A helical minibinder for a Rhodospirillales cupin domain

The starting design was a 67-residue minibinder of two helices joined by a loop, set against a cupin type-2 domain-containing protein from Rhodospirillales.

Target sequence: MHVFDLEKEQEFNAEKHVEKILKTVGGGDVTVACWEPGQKSPNHCHPDATEIYFCFEGGGIMKTNDSQVDIIPGSFVVHPPGEVHEYTNGRERTMLFRVRYGKDMASQHV

Starting design: MKEKFESDLEELQELLEFLEEFLEAMERAKKKGKFPKYGKKYLKARIKLFKLFLKLLKEFLKEEEES

Folding the sequences together gives this model.
Amino acid sequence: MHVFDLEKEQEFNAEKHVEKILKTVGGGDVTVACWEPGQKSPNHCHPDATEIYFCFEGGGIMKTNDSQVDIIPGSFVVHPPGEVHEYTNGRERTMLFRVRYGKDMASQHV
Amino acid sequence: MKEKFESDLEELQELLEFLEEFLEAMERAKKKGKFPKYGKKYLKARIKLFKLFLKLLKEFLKEEEES
Repeated sequence: MHVFDLEKEQEFNAEKHVEKILKTVGGGDVTVACWEPGQKSPNHCHPDATEIYFCFEGGGIMKTNDSQVDIIPGSFVVHPPGEVHEYTNGRERTMLFRVRYGKDMASQHV
Repeated sequence: MKEKFESDLEELQELLEFLEEFLEAMERAKKKGKFPKYGKKYLKARIKLFKLFLKLLKEFLKEEEES
């Protein structure tokens, strides 16, 4: 029996955010990403892939070269191919779903 | 170009189908009362938010197909 449970898919680490891949199709994936307060993802992009984030719990600030948006539960953010972005978590534990598709190669840090 | 675009959207569609199965599993667990840790109220709110996610993702896919 396979049990899908959001609480079981959450994983936190005091030193860095945690990403758990739930499903892959080709080079794309559905991933749950979890942050403790104040944790930050590195600035990065994927040249061939679209990344979509949905905030399920918590929140913080998502930055691109040109803009900045507050992330709250229900936020739905699309990063088209090549858009460099960085997430900085706020004061709460945060759970984001990430959907990535179109990737032919591994992610790149910029 | 058209072939990669269509392949990319098929990839997104398969990922969406996985997320729909995830929602169905959450709804089955709610119906059976199998999430005691945070109670039924909490699970109900989480399912509602997940449904919003799927709604927005489906709208995004539709816009990409029409572009």

Both helices lay across a largely hydrophobic face of the target's strands. On the first, Leu15, Phe18, Leu19 and Phe22 covered a patch including target Phe4, Leu22 and Val30. On the second, the stretch from Leu49 to Phe60 covered target Ile52, Phe54, Phe56 and Phe76. Polar contacts reached target Glu7, Glu57 and Gly102 at either end. All structures and binding effects here were model predictions, and experiments might show something different.

Each design was compared with the parent sequence, the best one up to that point. Residues belong to the binder unless marked as the target's.

1. The p.Glu11Gln + p.Glu66Ala variant's predicted affinity for the target was roughly maintained. Gln11 kept the hydrogen bond to the backbone of target Gly102, which an amide can make without a charge, and leaned on target Tyr101 instead of Val25. Position 66 had no lasting contact before or after. The starting design remained the parent sequence.

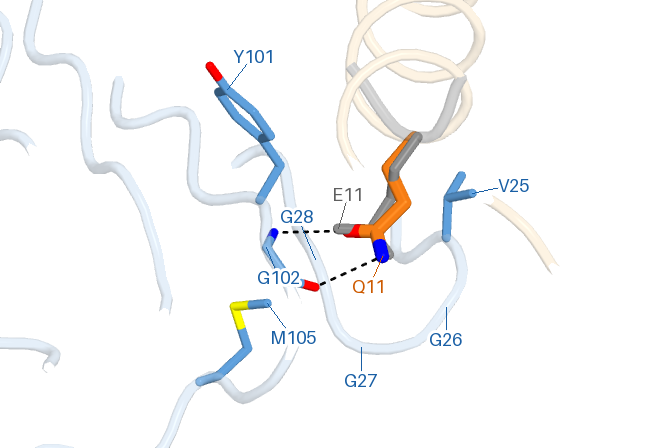
p.Glu11Gln near target Val25, Tyr101 and Gly102, with the old side chain gray, the new one orange and target residues blue. Throughout, dashed lines are the polar contacts of just the one model drawn; the description keeps to bonds found in a majority of the models.

2. When p.Arg46Phe + p.Phe60Gln was introduced, the prediction was much looser binding, with no reliable placement on the target. Arg46 had rested against target Leu6 and Phe56, and Phe60 against target Ile52, Phe76, Val78 and Tyr101. A rigid ring at 46 or a polar amide in the greasy site at 60 could have been responsible. Neither was kept.

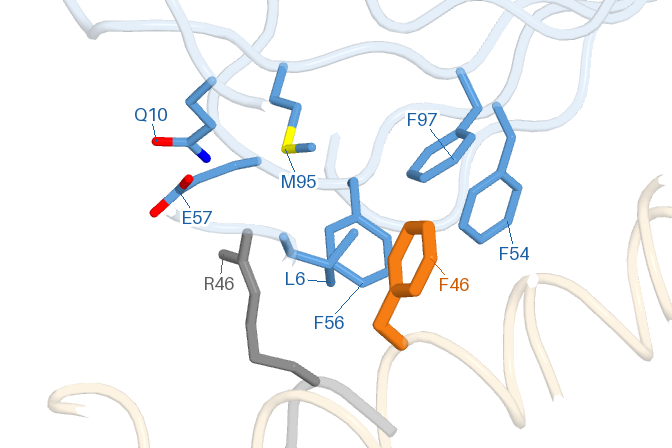
p.Arg46Phe, laid onto the parent sequence's pose, near target Leu6, Phe56 and Glu57.

3. With p.Phe18Lys + p.Leu19Ala engineered in, the target was predicted to find the binder a far looser partner. No dependable pose emerged. Phe18 had covered target Phe4, Leu22, Lys23 and Val30, while Leu19 met target Val30 and Phe97. Adding a charge and shortening its neighbor probably stripped this patch of nonpolar cover, and the pair was dropped.

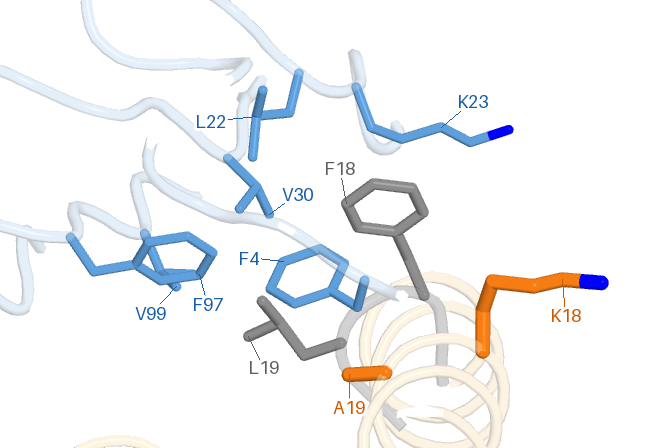
p.Phe18Lys + p.Leu19Ala near target Phe4, Leu22, Val30 and Phe97.

4. The p.Phe18Met + p.Leu49Met variant's computed affinity decreased sharply. Met18 held on to target Lys23 and Val30 but no longer reached target Phe4 or Leu22. Met49 kept leucine's contacts with target Phe54 and Phe56 and added target Pro73. The visible loss was at 18, suggesting that a slender hydrophobic chain could not replace the broad ring. The parent sequence stood.

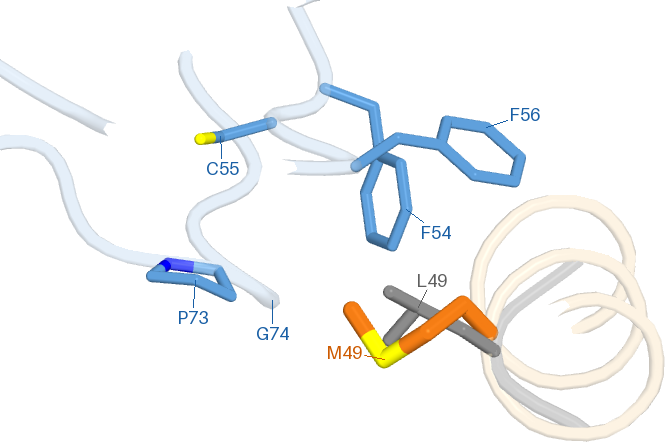
p.Leu49Met beside target Phe54, Phe56 and Pro73.

5. Introducing p.Leu19Gln + p.Phe22Lys gave much looser predicted binding, and the binder's position became uncertain. Leu19 had touched target Val30 and Phe97, and Phe22 had sat on target Phe4, Leu6 and Leu22. Burying an amide or a charge there would mean shedding water with little in return, a likely cost of this discarded pair.

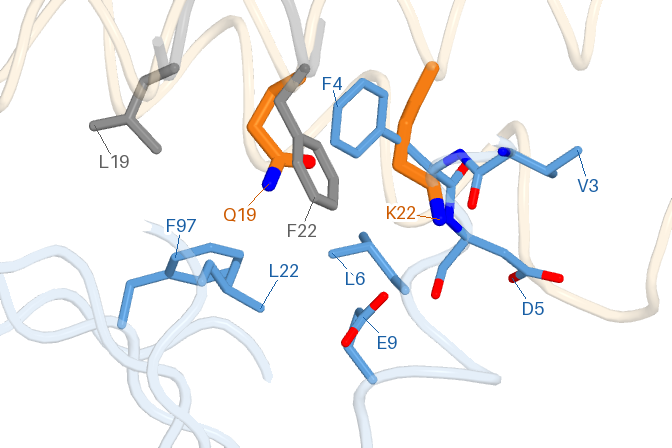
p.Phe22Lys + p.Leu19Gln, laid onto the parent sequence's pose, near target Phe4, Leu6, Leu22 and Phe97.

6. Given p.Glu11Tyr + p.Phe60Arg, the binder was expected to be a looser partner for the target. Tyr11 lay against target Val25 and Gly26 but gave up the hydrogen bond to target Gly102. Arg60 exchanged phenylalanine's hydrophobic contacts for a hydrogen bond to target Tyr101. Either trade could have hurt, and neither was carried forward.

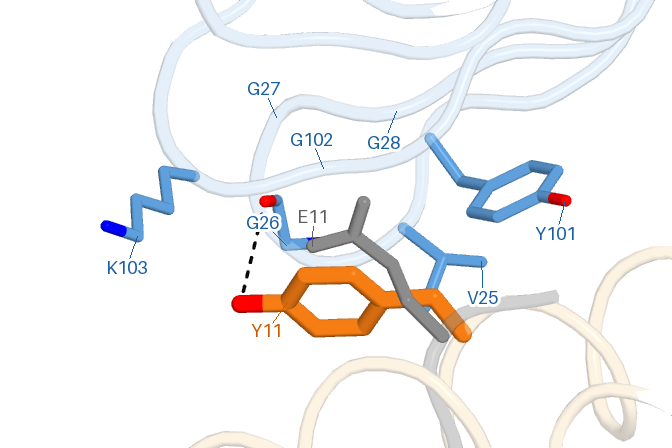
p.Glu11Tyr near target Val25, Gly26 and Gly102.

7. The p.Leu19Val + p.Phe60Met variant's modelled affinity fell steeply. The shorter Val19 only grazed target Val30 and lost target Phe97, whereas Met60 retained all of phenylalanine's partners. This pointed to a need for leucine's reach at 19, though Lys4 and Glu11 also lost their hydrogen bonds to target Gly102. The design was set aside.

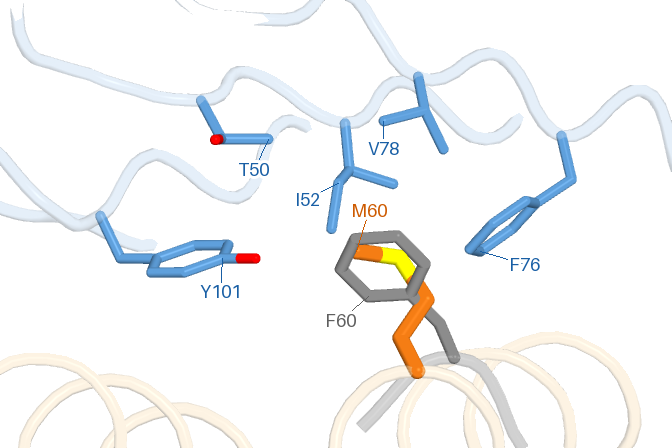
p.Phe60Met among target Ile52, Phe76, Val78 and Tyr101.

8. With p.Leu52His + p.Phe60Tyr introduced, predicted binding held about steady. His52 merely brushed target Phe54 and Gly74, where leucine had rested on target Phe54. Tyr60 lost target Phe76 but stayed against target Ile52, Val78 and Tyr101, also hydrogen bonding to the last. The site seemed to accept a hydroxyl on a retained ring, but the parent sequence was unchanged.

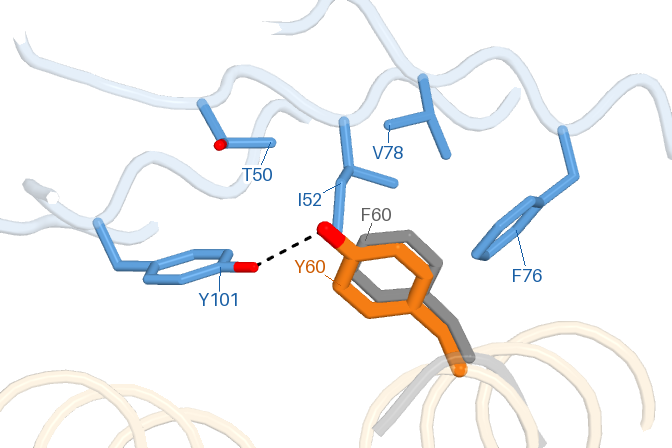
p.Phe60Tyr among target Ile52, Phe76, Val78 and Tyr101.

9. Once p.Leu49Tyr + p.Leu57Trp was built in, the target was predicted to find a much looser partner, with no trustworthy pose. Leu49 had fitted against target Phe54 and Phe56, and Leu57 against target Ile52 and Phe76. One or both large rings may have prevented the second helix from settling, and they were not kept.

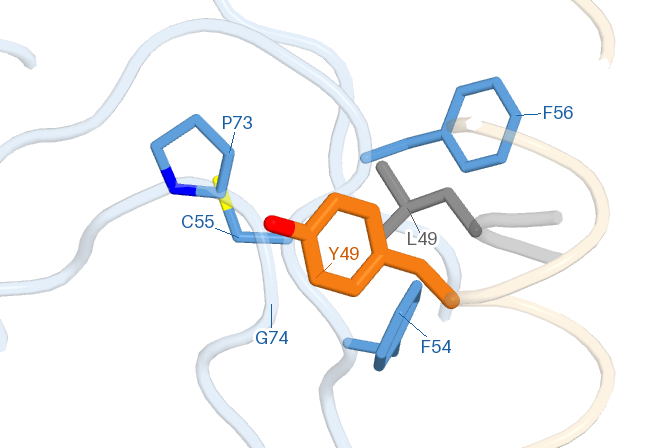
p.Leu49Tyr beside target Phe54, Phe56 and Pro73.

10. The p.Tyr38Arg + p.Arg46Lys variant's predicted affinity increased. In the loop, Arg38 replaced tyrosine's hydrogen bond to target Glu7 with a salt bridge to target Glu57. Lys46 kept arginine's contacts with target Leu6 and Phe56, added target Glu57, and hydrogen bonded to the backbone of target Phe56. Positive side chains plausibly suited this acidic edge, though their separate contributions were unknown. This design became the parent sequence.

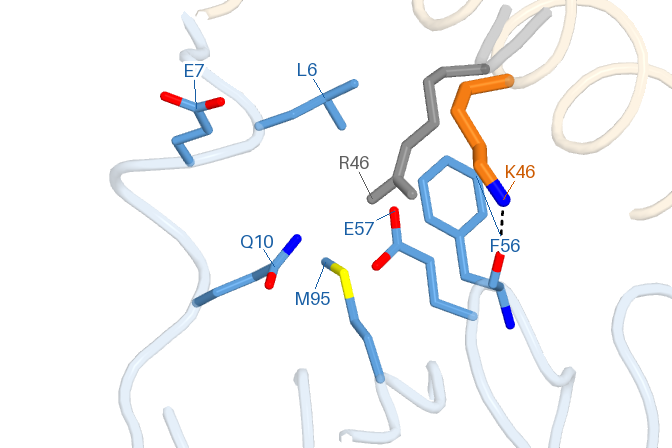
p.Arg46Lys near target Leu6, Phe56 and Glu57.

11. Introducing p.Leu15Trp + p.Ala25Thr led to far looser computed binding. Trp15 kept leucine's partners and spread onto target Gly28, Arg100 and Tyr101, while Thr25 touched target Phe4 as alanine had. However, Phe18 and Leu19 both lost target Val30, so the bulky indole may have displaced its neighbors. The pair was dropped.

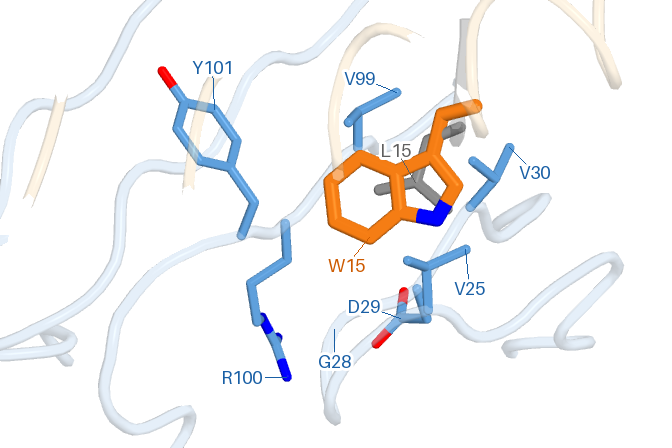
p.Leu15Trp near target Val25, Val30, Val99 and Tyr101.

12. Carrying p.Phe18Arg + p.Leu52Asn, the binder was expected to make a much looser partner. Arg18 only skimmed target Leu22 and Lys23, and Asn52 lost leucine's contact with target Phe54. The whole binder shifted, consistent with the ring at 18 having helped to seat it. The parent sequence was retained.

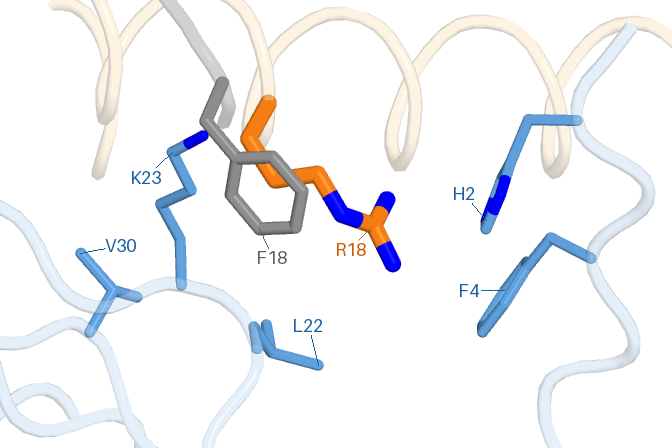
p.Phe18Arg near target Phe4, Leu22, Lys23 and Val30.

13. The p.Phe22Met + p.Pro36Glu variant's modelled affinity was about the same. Met22 stayed on target Phe4 and Leu22, exchanging target Glu9 for Phe97. Where proline had touched target Glu7, Glu36 hydrogen bonded to the backbone of target Leu6 but sat near the like charges of target Asp5 and Glu7. These effects may have cancelled, and neither substitution was adopted.

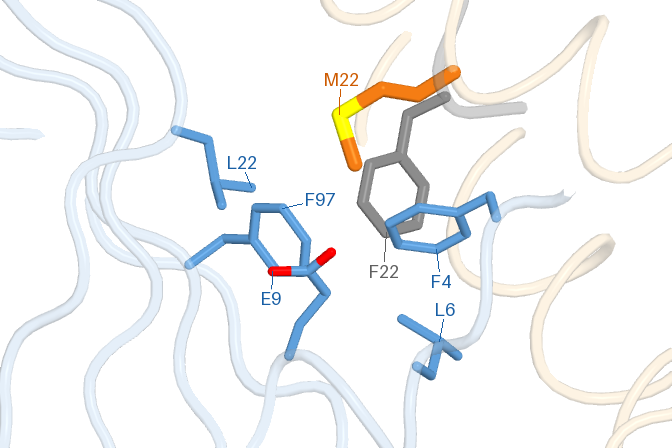
p.Phe22Met near target Phe4, Leu22 and Phe97.

14. When p.Phe18Gln + p.Leu56Asn was introduced, predicted binding loosened greatly. Gln18 kept only target Lys23 from phenylalanine's patch, while Asn56 still touched target Phe76 as leucine had. Lost nonpolar cover at 18 again seemed a likely cause, although an amide against target Phe76 may have added to it. The design was discarded.

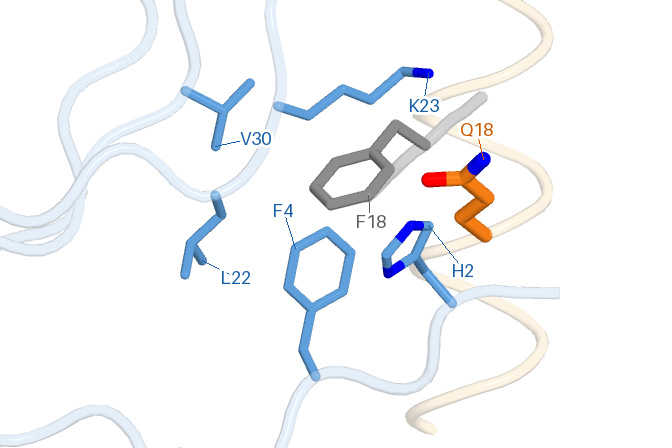
p.Phe18Gln near target Phe4, Leu22, Lys23 and Val30.

15. With p.Leu15Tyr + p.Phe50Tyr in place, the target was predicted to find the binder a far looser partner. Tyr15 added hydrogen bonds to the backbone of target Val25, Asp29 and Arg100, and Tyr50 kept phenylalanine's contacts with target Phe56 and Phe97. Yet Leu19, Phe22 and Leu57 each lost hydrophobic contact. Crowding at 15, or a buried hydroxyl at 50, may have outweighed the new bonds. Neither was kept.

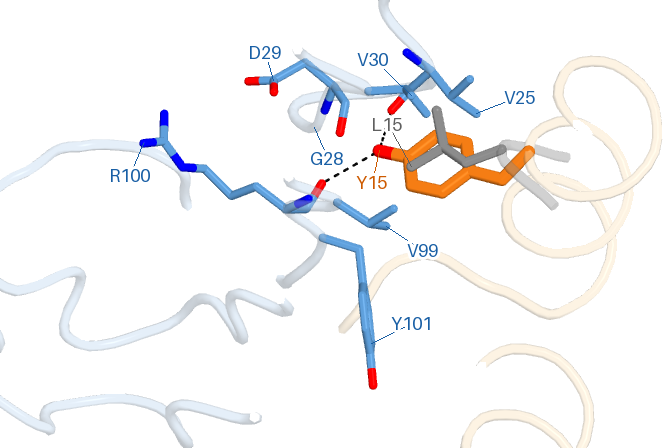
p.Leu15Tyr near target Val25, Asp29, Val30 and Arg100.

16. The p.Glu11Gln + p.Phe50Met variant's computed affinity increased. Gln11 preserved the contacts with target Val25 and Gly102, adding target Tyr101 and a hydrogen bond to the backbone of target Gly26. Met50 still met target Phe56 and Phe97, and its flexibility may have helped Phe53 reach target Phe56. Gln11 had brought no clear gain in design 1, but in a different background, so the credit could not be divided. This became the parent sequence.

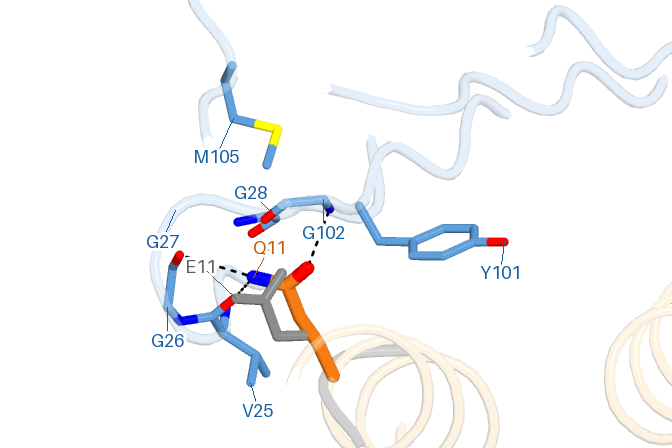
p.Glu11Gln near target Val25, Gly26, Tyr101 and Gly102.

17. Introducing p.Arg38Phe + p.Leu52Lys gave looser predicted binding. Phe38 still touched target Glu7 but could not form arginine's salt bridge to target Glu57. Lys52 stayed against target Phe54 and gained a hydrogen bond to the backbone of target Gly74. The missing charge pair was the more apparent loss, and the parent sequence stood.

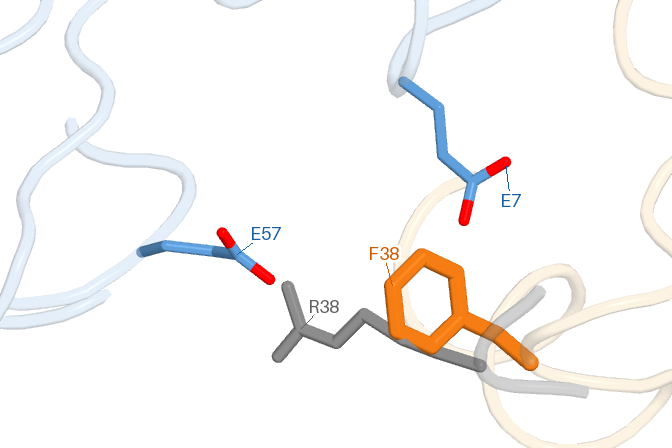
p.Arg38Phe beside target Glu7 and Glu57.

18. With p.Leu12Lys + p.Phe22Tyr engineered in, the target was expected to find an essentially unchanged partner. Lys12 lay against target Tyr101 as leucine had, presumably using its hydrocarbon stem. Tyr22 lost target Leu22 but kept target Phe4, Leu6 and Phe97, and hydrogen bonded to target Glu9 and the backbone of target Asp5 and Leu6. The new bonds brought no evident net benefit, and the pair was not adopted.

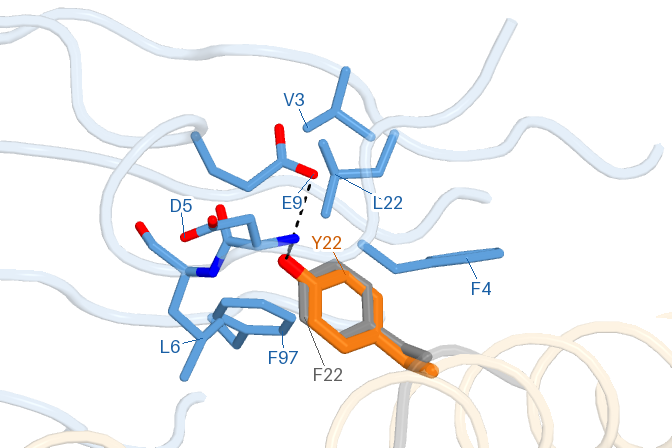
p.Phe22Tyr near target Phe4, Asp5, Leu6 and Glu9.

The best design overall was design 16, carrying p.Glu11Gln + p.Tyr38Arg + p.Arg46Lys + p.Phe50Met. It was predicted to bind better than the start, with a confidently modelled interface.

Final design: MKEKFESDLEQLQELLEFLEEFLEAMERAKKKGKFPKRGKKYLKAKIKLMKLFLKLLKEFLKEEEES

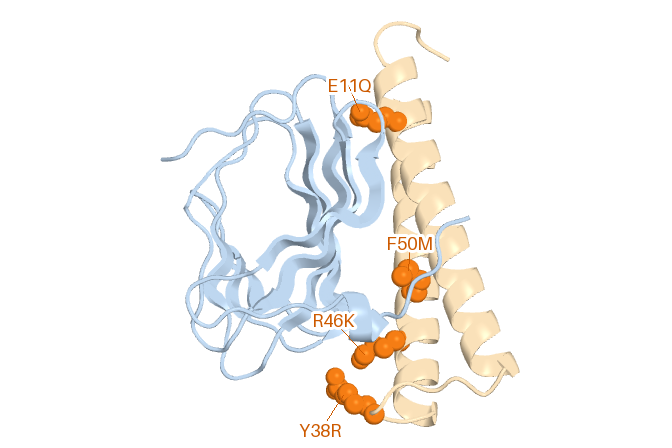
The final complex, with the target pale blue, the binder pale orange and side chains that differ from the start as orange spheres.

Because substitutions always came in pairs, the lessons for single positions were inferences. The predictions favored a closely fitted hydrophobic core. On the first helix, that meant Leu15 against target Val25, Val30 and Val99, Phe18 over target Phe4 and Leu22, and Leu19 reaching target Val30 and Phe97. On the second, Leu49, Met50, Phe53, Leu56 and Leu57 covered the surface formed by target Ile52, Phe54, Phe56, Phe76 and Phe97, although Phe53 was never varied. Position 22 tolerated phenylalanine, methionine or tyrosine, and position 60 did best with phenylalanine or tyrosine.

Around that core, the predictions favored Arg38 and Lys46 near target Glu57, and Gln11 hydrogen bonding to the target backbone at Gly26 and Gly102. They disfavored replacing Phe18, shortening Leu19, putting large rings at 15, 49 or 57, and placing charges or amides on the central hydrophobic patch. Extra contacts were of little use when neighboring residues lost theirs.